A binder for this site on a DUF3291 domain-containing protein from Nostocales had to cover an oily helical surface and neighboring strand tyrosines while accommodating the charged side chains around them. The binding effects described here come from predictions on computed structures, not from measurements.

Target sequence: MFFVSSTYIQLKSPLYIPLVMFYLLRTALQVERASGKLNIRYRYMDRKYWTLSLWQDEASMKAYRNQGVHRQVMPKLSKWSSEAGFVNWYQESAKLPDWQIVEKRMQETGRRQQFGHFAG

Starting binder, an 88-residue minibinder: SEAVRREREIVRRVAASFLDIGGTQVEELEDAIAEARRSGGSPSAIGEAAYTLFALRLFQPILRVLTRLLLRRLERFEREEERRERRQ

In silico complex, binder last:
């Protein structure tokens, strides 16, 4: 069984793209060093920056999420983002799912968090 | 050393991932902007897409240069590390 984790952040405006890209590059460098990470893919569309990652287990993903650059960046992203979404599941395949599957899972079982009064 | 070689591979993989995001989105945005202009689409939507396209296009060459400079620095560090190890 393999653990899938996917997140998106929705930018308040495309004007935040350069600043957000800088911080997301830092988190990408961290995840490449994370123990138990098997694969990762990124997507940007419609003000949403998506991350899709595959892990040996949930504990490995949580160890990455709860430390380092990722932990430092998350409070800052709330300043530039109106919403974030999170979805996780286990699967038997060792391949990253297609984005259509990820979006469906996000809609059905995902958790969403809104930031401040300036959404949208 | 193995540690330095791993760092170089990480840098290459991250750079490739972010350049791939930009490349795919640039093509889709170019097509969307061109179609919106031909069909009389919303000026604000066209402007937003155009800014996104500009930001992505500007980011790509900067990322390429920074990646090359960092890889060269890591290569020099590896050579210096190897010289010290041979003298021990």

On the binder's first helix, V14, S17, F18, I21 and Q25 lay against a target surface that included M21, L24, L25, A28, L29, Y42 and Y44. Binder E7 and R13 formed salt bridges with target R33 and E32, respectively. The second helix met target P14, L15, I17, M21, L25 and R47. Each trial altered the best design so far, called the template.

## Trial 1: R13Y

R13Y, in the first helix, ranked far worse. Binder R13 had packed against target E32 and paired with its charge, despite lying near the positive target K37. Tyrosine cannot form that salt bridge, a plausible cause, but the variant could not be placed reliably enough to inspect its contacts.

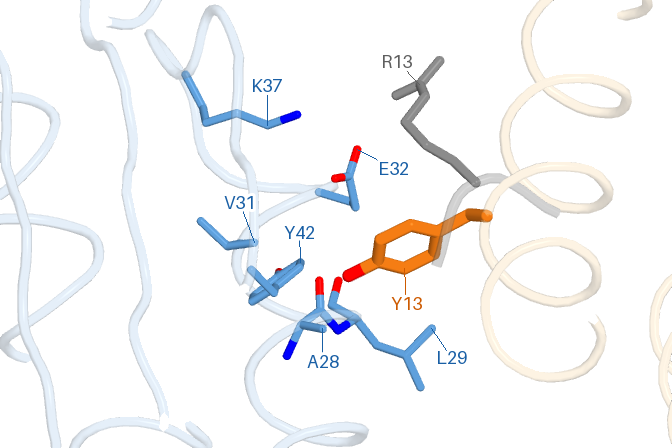
Binder R13Y near target E32, K37 and Y42, with the old side chain gray, the new one orange and target residues blue. Each close-up shows one of several predicted models, with close polar atoms joined by dashes; the text follows the consensus of the predictions, so the two can differ.

## Trial 2: E48A

The modelled interaction became much stronger with E48A, in the second helix. The glutamate had touched target P14 and formed a salt bridge with target R47. Alanine rested on target L15 instead. Binder Y51 lost its contacts with target P14 and L15, while binder I21 reached target M21 and binder E28 hydrogen-bonded to target Y44. Removing a charge from beside nonpolar residues may have allowed a better fit, outweighing the lost ion pair. This design became the template.

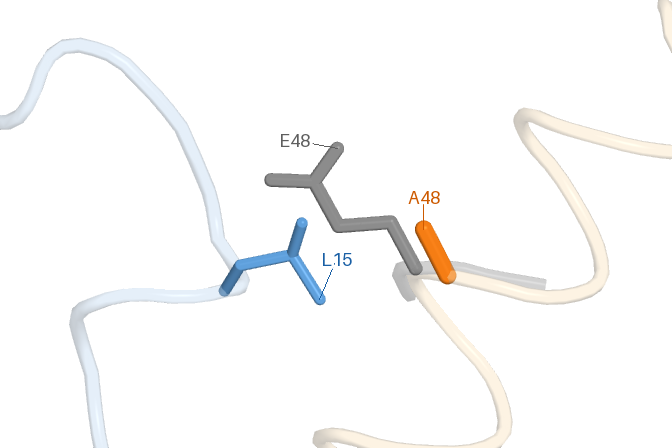
Binder E48A beside target L15.

## Trial 3: I10D and F18I

Together, I10D and F18I were strongly disfavored by the calculation. In the template's first helix, I10 lay against target E32 and R33, and F18 covered target M21, L24, L25 and A28. The variant had no dependable binding geometry. Aspartate might repel target E32, and isoleucine might underfill the ring's space, but the effects could not be separated.

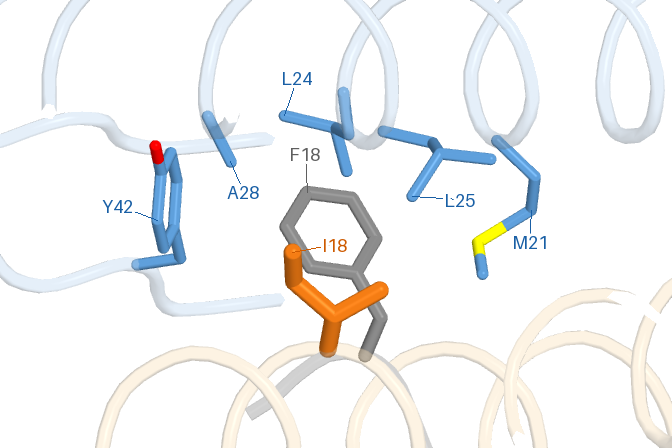
Binder F18I among target M21, L24, L25, A28 and Y42.

## Trial 4: V14A and Q25L

V14A with Q25L, both in the first helix, ranked far worse. Binder V14 had nestled against target A28, L29 and E32, while Q25 touched target Y44 and Y49 and hydrogen-bonded to the latter. Alanine offers less packing surface and leucine has no polar group. Either could have mattered, and the variant's placement was too uncertain to say more.

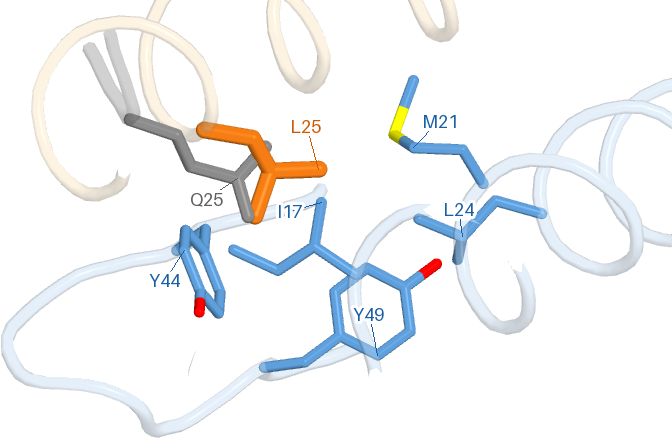
Binder Q25L near target M21, Y44 and Y49.

## Trial 5: A55R

A55R, in the second helix, was predicted to destabilize the complex. Arginine touched target P18 as alanine had, but binder T52 lost contact with that proline. A charged group probably suited this nonpolar patch poorly.

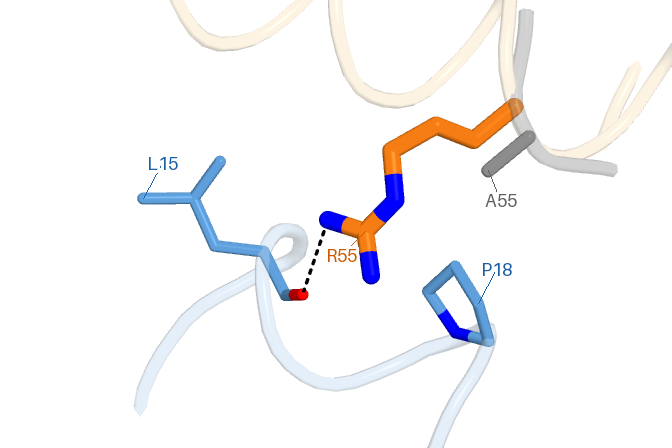
Binder A55R near target L15 and P18.

## Trial 6: G22A and L70R

G22A and L70R together were computed to be favorable. Position 22, in the first helix, only grazed target M21 before and after. In the second helix, L70 had no consistent partner, and its replacement lay near the like charge of target R33. Binder V14 also lost contact with target A28. These contacts did not explain the gain. Alanine generally stabilizes a helix relative to glycine, but neither substitution was tested alone. Both entered the template.

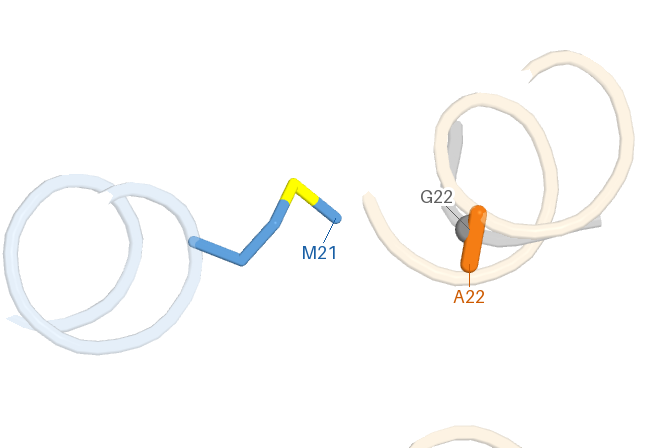
Binder G22A beside target M21.

## Trial 7: Q25H

Q25H left the ranking essentially unchanged. Like glutamine, histidine packed against target Y44 and Y49 and hydrogen-bonded to Y49. It also reached target I17, while binder E28 lost its packing against target Y44. The polar ring apparently did the amide's job, and the template kept glutamine.

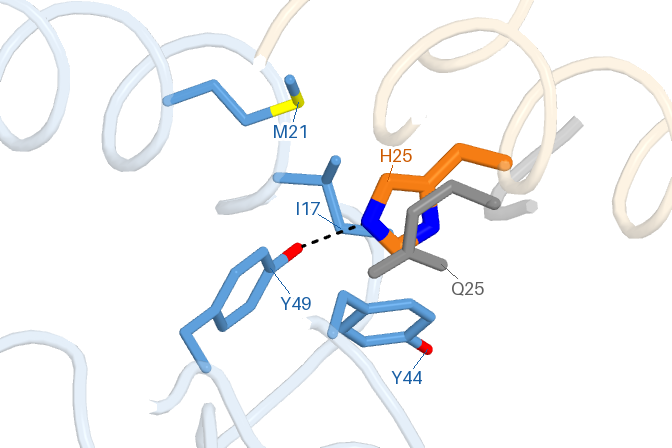
Binder Q25H with target I17, Y44 and Y49.

## Trial 8: T52G

The calculation favored T52G, in the second helix. Threonine had hydrogen-bonded to the backbone of target P14 and pressed against target I17 and P18. Glycine only brushed target P14 and I17, but binder Y51 now reached target P18 and binder L56 reached target M21. Removing the side chain probably let its neighbors settle onto the target, repaying the lost hydrogen bond. T52G joined the template.

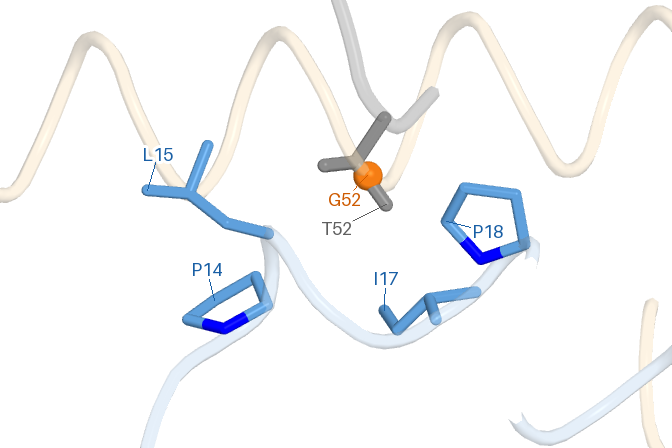
Binder T52G facing target P14, I17 and P18.

## Trial 9: A22F

With A22F, the modelled interaction weakened. Phenylalanine packed against target M21, which alanine had scarcely reached, but binder I21 lost its own contact with that methionine. New contacts from binder I21 to target R43 and binder E28 to target R47 did not compensate. The ring may have displaced a better-fitting neighbor.

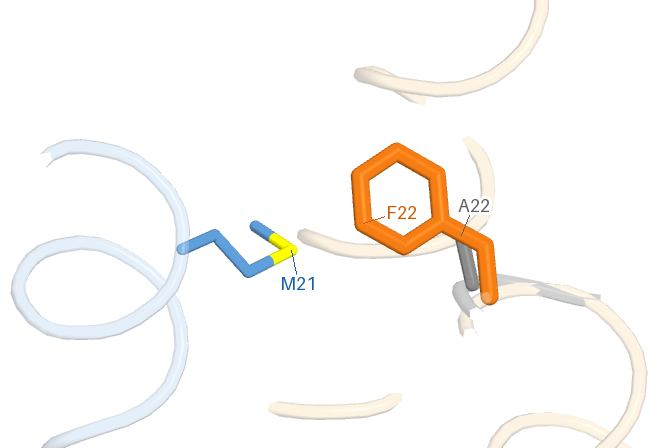
Binder A22F beside target M21.

## Trial 10: I21F and F59V

The pair I21F and F59V was predicted to destabilize the complex greatly. Binder I21 had fitted among target M21, Y42, Y44 and Y49. Phenylalanine there gave up Y42 and reached target L24 and R43, while valine at 59, in the second helix, lost the original ring's contact with target M21. Binder T24 also left target Y44, and binder E28 lost its hydrogen bond to it. Crowding at one position, a gap at the other, or both could have been responsible.

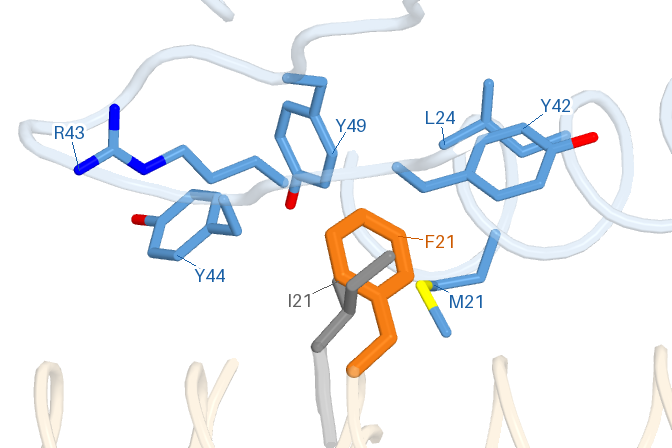
Binder I21F among target M21, Y42, Y44 and Y49.

## Trial 11: E28A

E28A, in the first helix, ranked about level with the template. Glutamate had packed against target Y44 and hydrogen-bonded to it and to the backbone of target R47, whereas alanine made no lasting contact. Those bonds may have been worth little more than the bonds to water they replaced. The template kept glutamate.

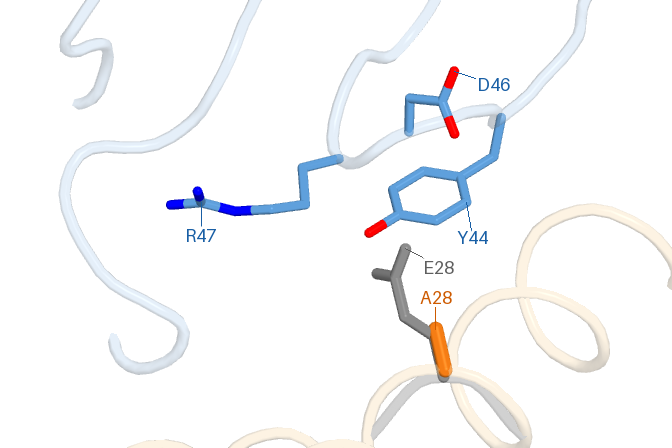
Binder E28A near target Y44, D46 and R47.

## Trial 12: A55W

A55W was computed to be roughly neutral and was not adopted. Tryptophan extended the contact from target P18 to I17 and M21, but binder F18 and I21 both lost target Y42. Packing gained by one helix seemed to be offset on the other.

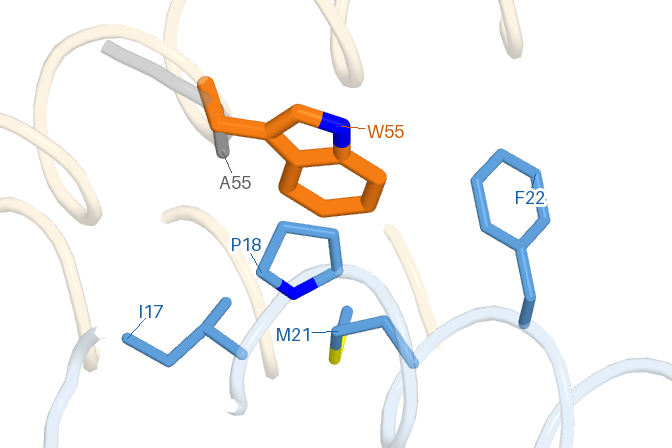
Binder A55W with target I17, P18 and M21.

## Trial 13: Q25M and E28A

Combining Q25M with E28A made the modelled interaction much weaker. Methionine touched target M21 and Y49, alanine touched target Y44 and Y49, and the hydrogen bonds of both original residues disappeared. The binder shifted: its S17 gained a hydrogen bond to target E32, but its F18 left target L24 and Y42. Since E28A alone had been neutral, the loss probably arose from Q25M or from the combination.

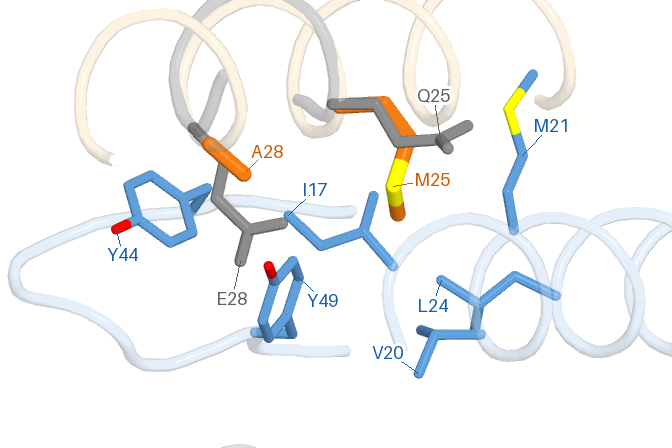
Binder Q25M and E28A near target M21, Y44 and Y49.

## Trial 14: F59D

F59D was computed to be highly unfavorable. Phenylalanine had covered target M21, but aspartate found no stable partner. The binder moved, and its A48 and Y51 lost target L15, although its first helix picked up some contacts. A short carboxylate cannot replace an aromatic ring against methionine, suggesting that this contact helped seat the second helix.

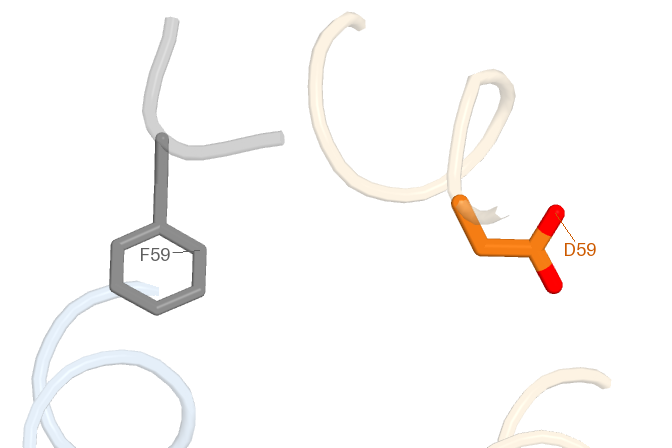
The binder substitution F59D in close-up.

## Trial 15: Q25Y

Q25Y ranked worse than the template. Tyrosine packed against target I17 and Y44 but lost both the packing and the hydrogen bond with target Y49. Unlike histidine, it was presumably too long to position its polar group for that bond.

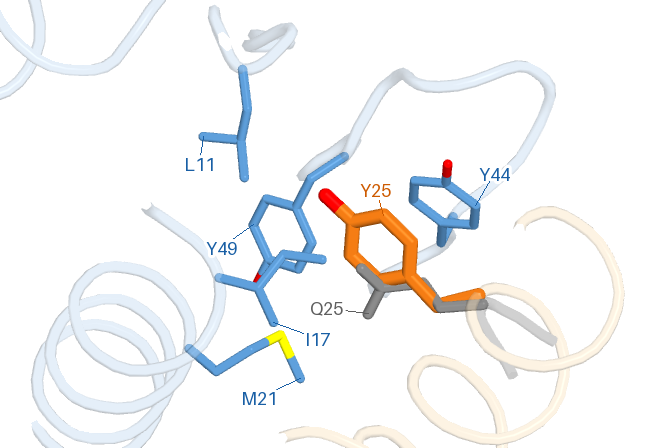
Binder Q25Y near target I17, Y44 and Y49.

## Trial 16: Y51H and L56W

The calculation disfavored Y51H with L56W, both in the second helix. Histidine kept tyrosine's contact with target L15 but lost P18. Tryptophan retained leucine's contacts with target I17 and M21 and reached Y44. Among other rearrangements, binder I21 lost target M21 and Y49, and binder T24 lost target Y44. The larger ring may have crowded the first helix, though the smaller one could also have cost useful packing.

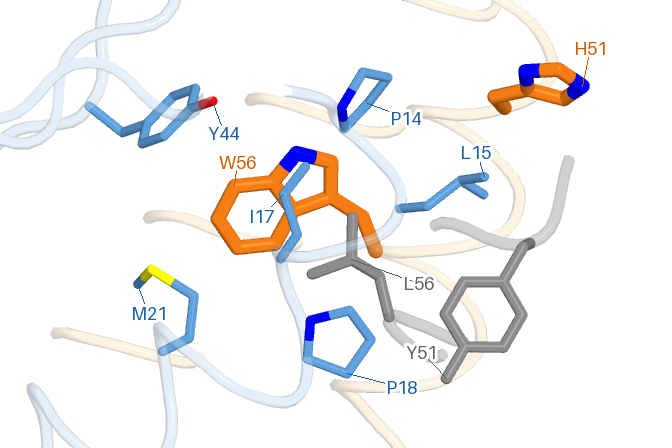
Binder Y51H and L56W near target L15, P18, M21 and Y44.

## Trial 17: Q25M

On its own, Q25M weakened the modelled interaction. Methionine lay against target I17, M21 and Y44 but made no hydrogen bond to Y49. Binder F18 traded target Y42 for Y49, and binder I21 lost target M21. The penalty was smaller than with E28A present, suggesting that binder E28 mattered more once the bond from position 25 was gone.

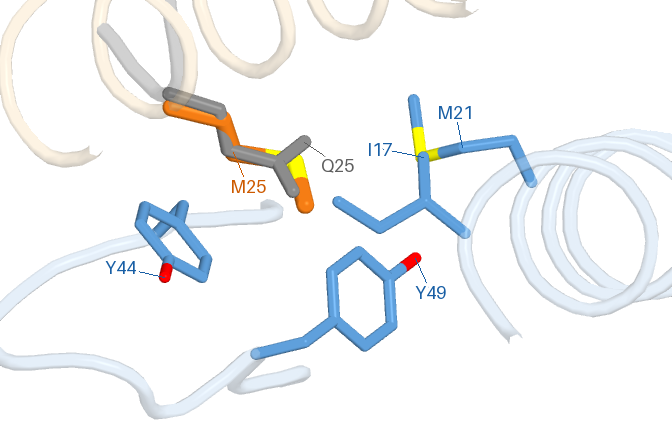
Binder Q25M with target I17, M21, Y44 and Y49.

## Trial 18: A48L

A48L made no appreciable difference to the ranking. Leucine touched target P14 instead of L15, and binder E28 gained packing against target R47. Because leucine matched alanine, the earlier gain here probably owed more to removing glutamate's charge than to reducing size. Alanine stayed.

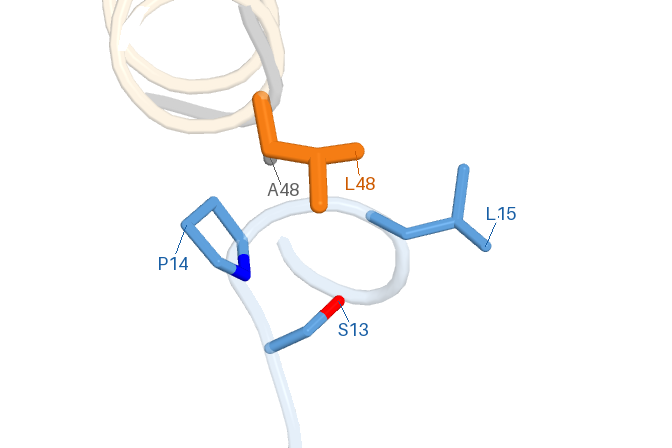
Binder A48L near target S13, P14 and L15.

## Trial 19: A55M

The calculation was largely indifferent to A55M. Methionine rested on target P18, as alanine had, while binder F18 lost target Y42. Together with tryptophan's result, this suggested that position 55 tolerated bulk and that arginine's drawback had been its charge. The template was unchanged.

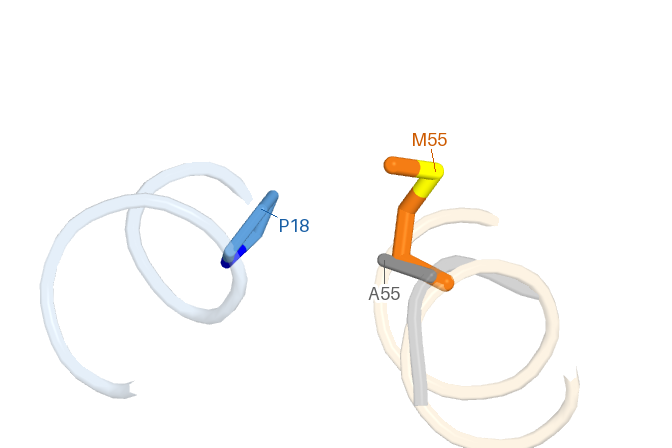
Binder A55M beside target P18.

## What the predictions favored

The best design was the template from trial 8, carrying G22A, E48A, T52G and L70R. It ranked far better than the start, and its interface was predicted with confidence.

Final binder: SEAVRREREIVRRVAASFLDIAGTQVEELEDAIAEARRSGGSPSAIGAAAYGLFALRLFQPILRVLTRLRLRRLERFEREEERRERRQ

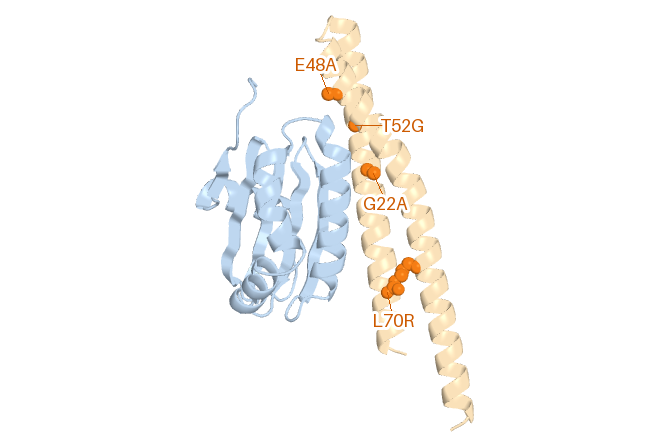
The final complex, with the target pale blue, the binder pale orange and side chains that differ from the start as orange spheres.

On the first helix, the predictions favored keeping arginine at 13, opposite target E32, and glutamine or histidine at 25, able to hydrogen-bond to target Y49. Between them, binder V14, F18 and I21 supplied nonpolar packing from target L29 to the strand tyrosines, although each was altered only in a pair. Binder E28 appeared dispensable while Q25 remained, and alanine was preferred to phenylalanine at 22.

On the second helix, the calculation favored alanine or leucine at 48, glycine at 52, an uncharged residue at 55 and phenylalanine at 59. With binder Y51 and L56, these faced the nonpolar stretch from target P14 to M21. The changes to avoid, by these predictions, were placing charges against that stretch, giving up the hydrogen bond to target Y49, and adding bulk that displaced existing packing.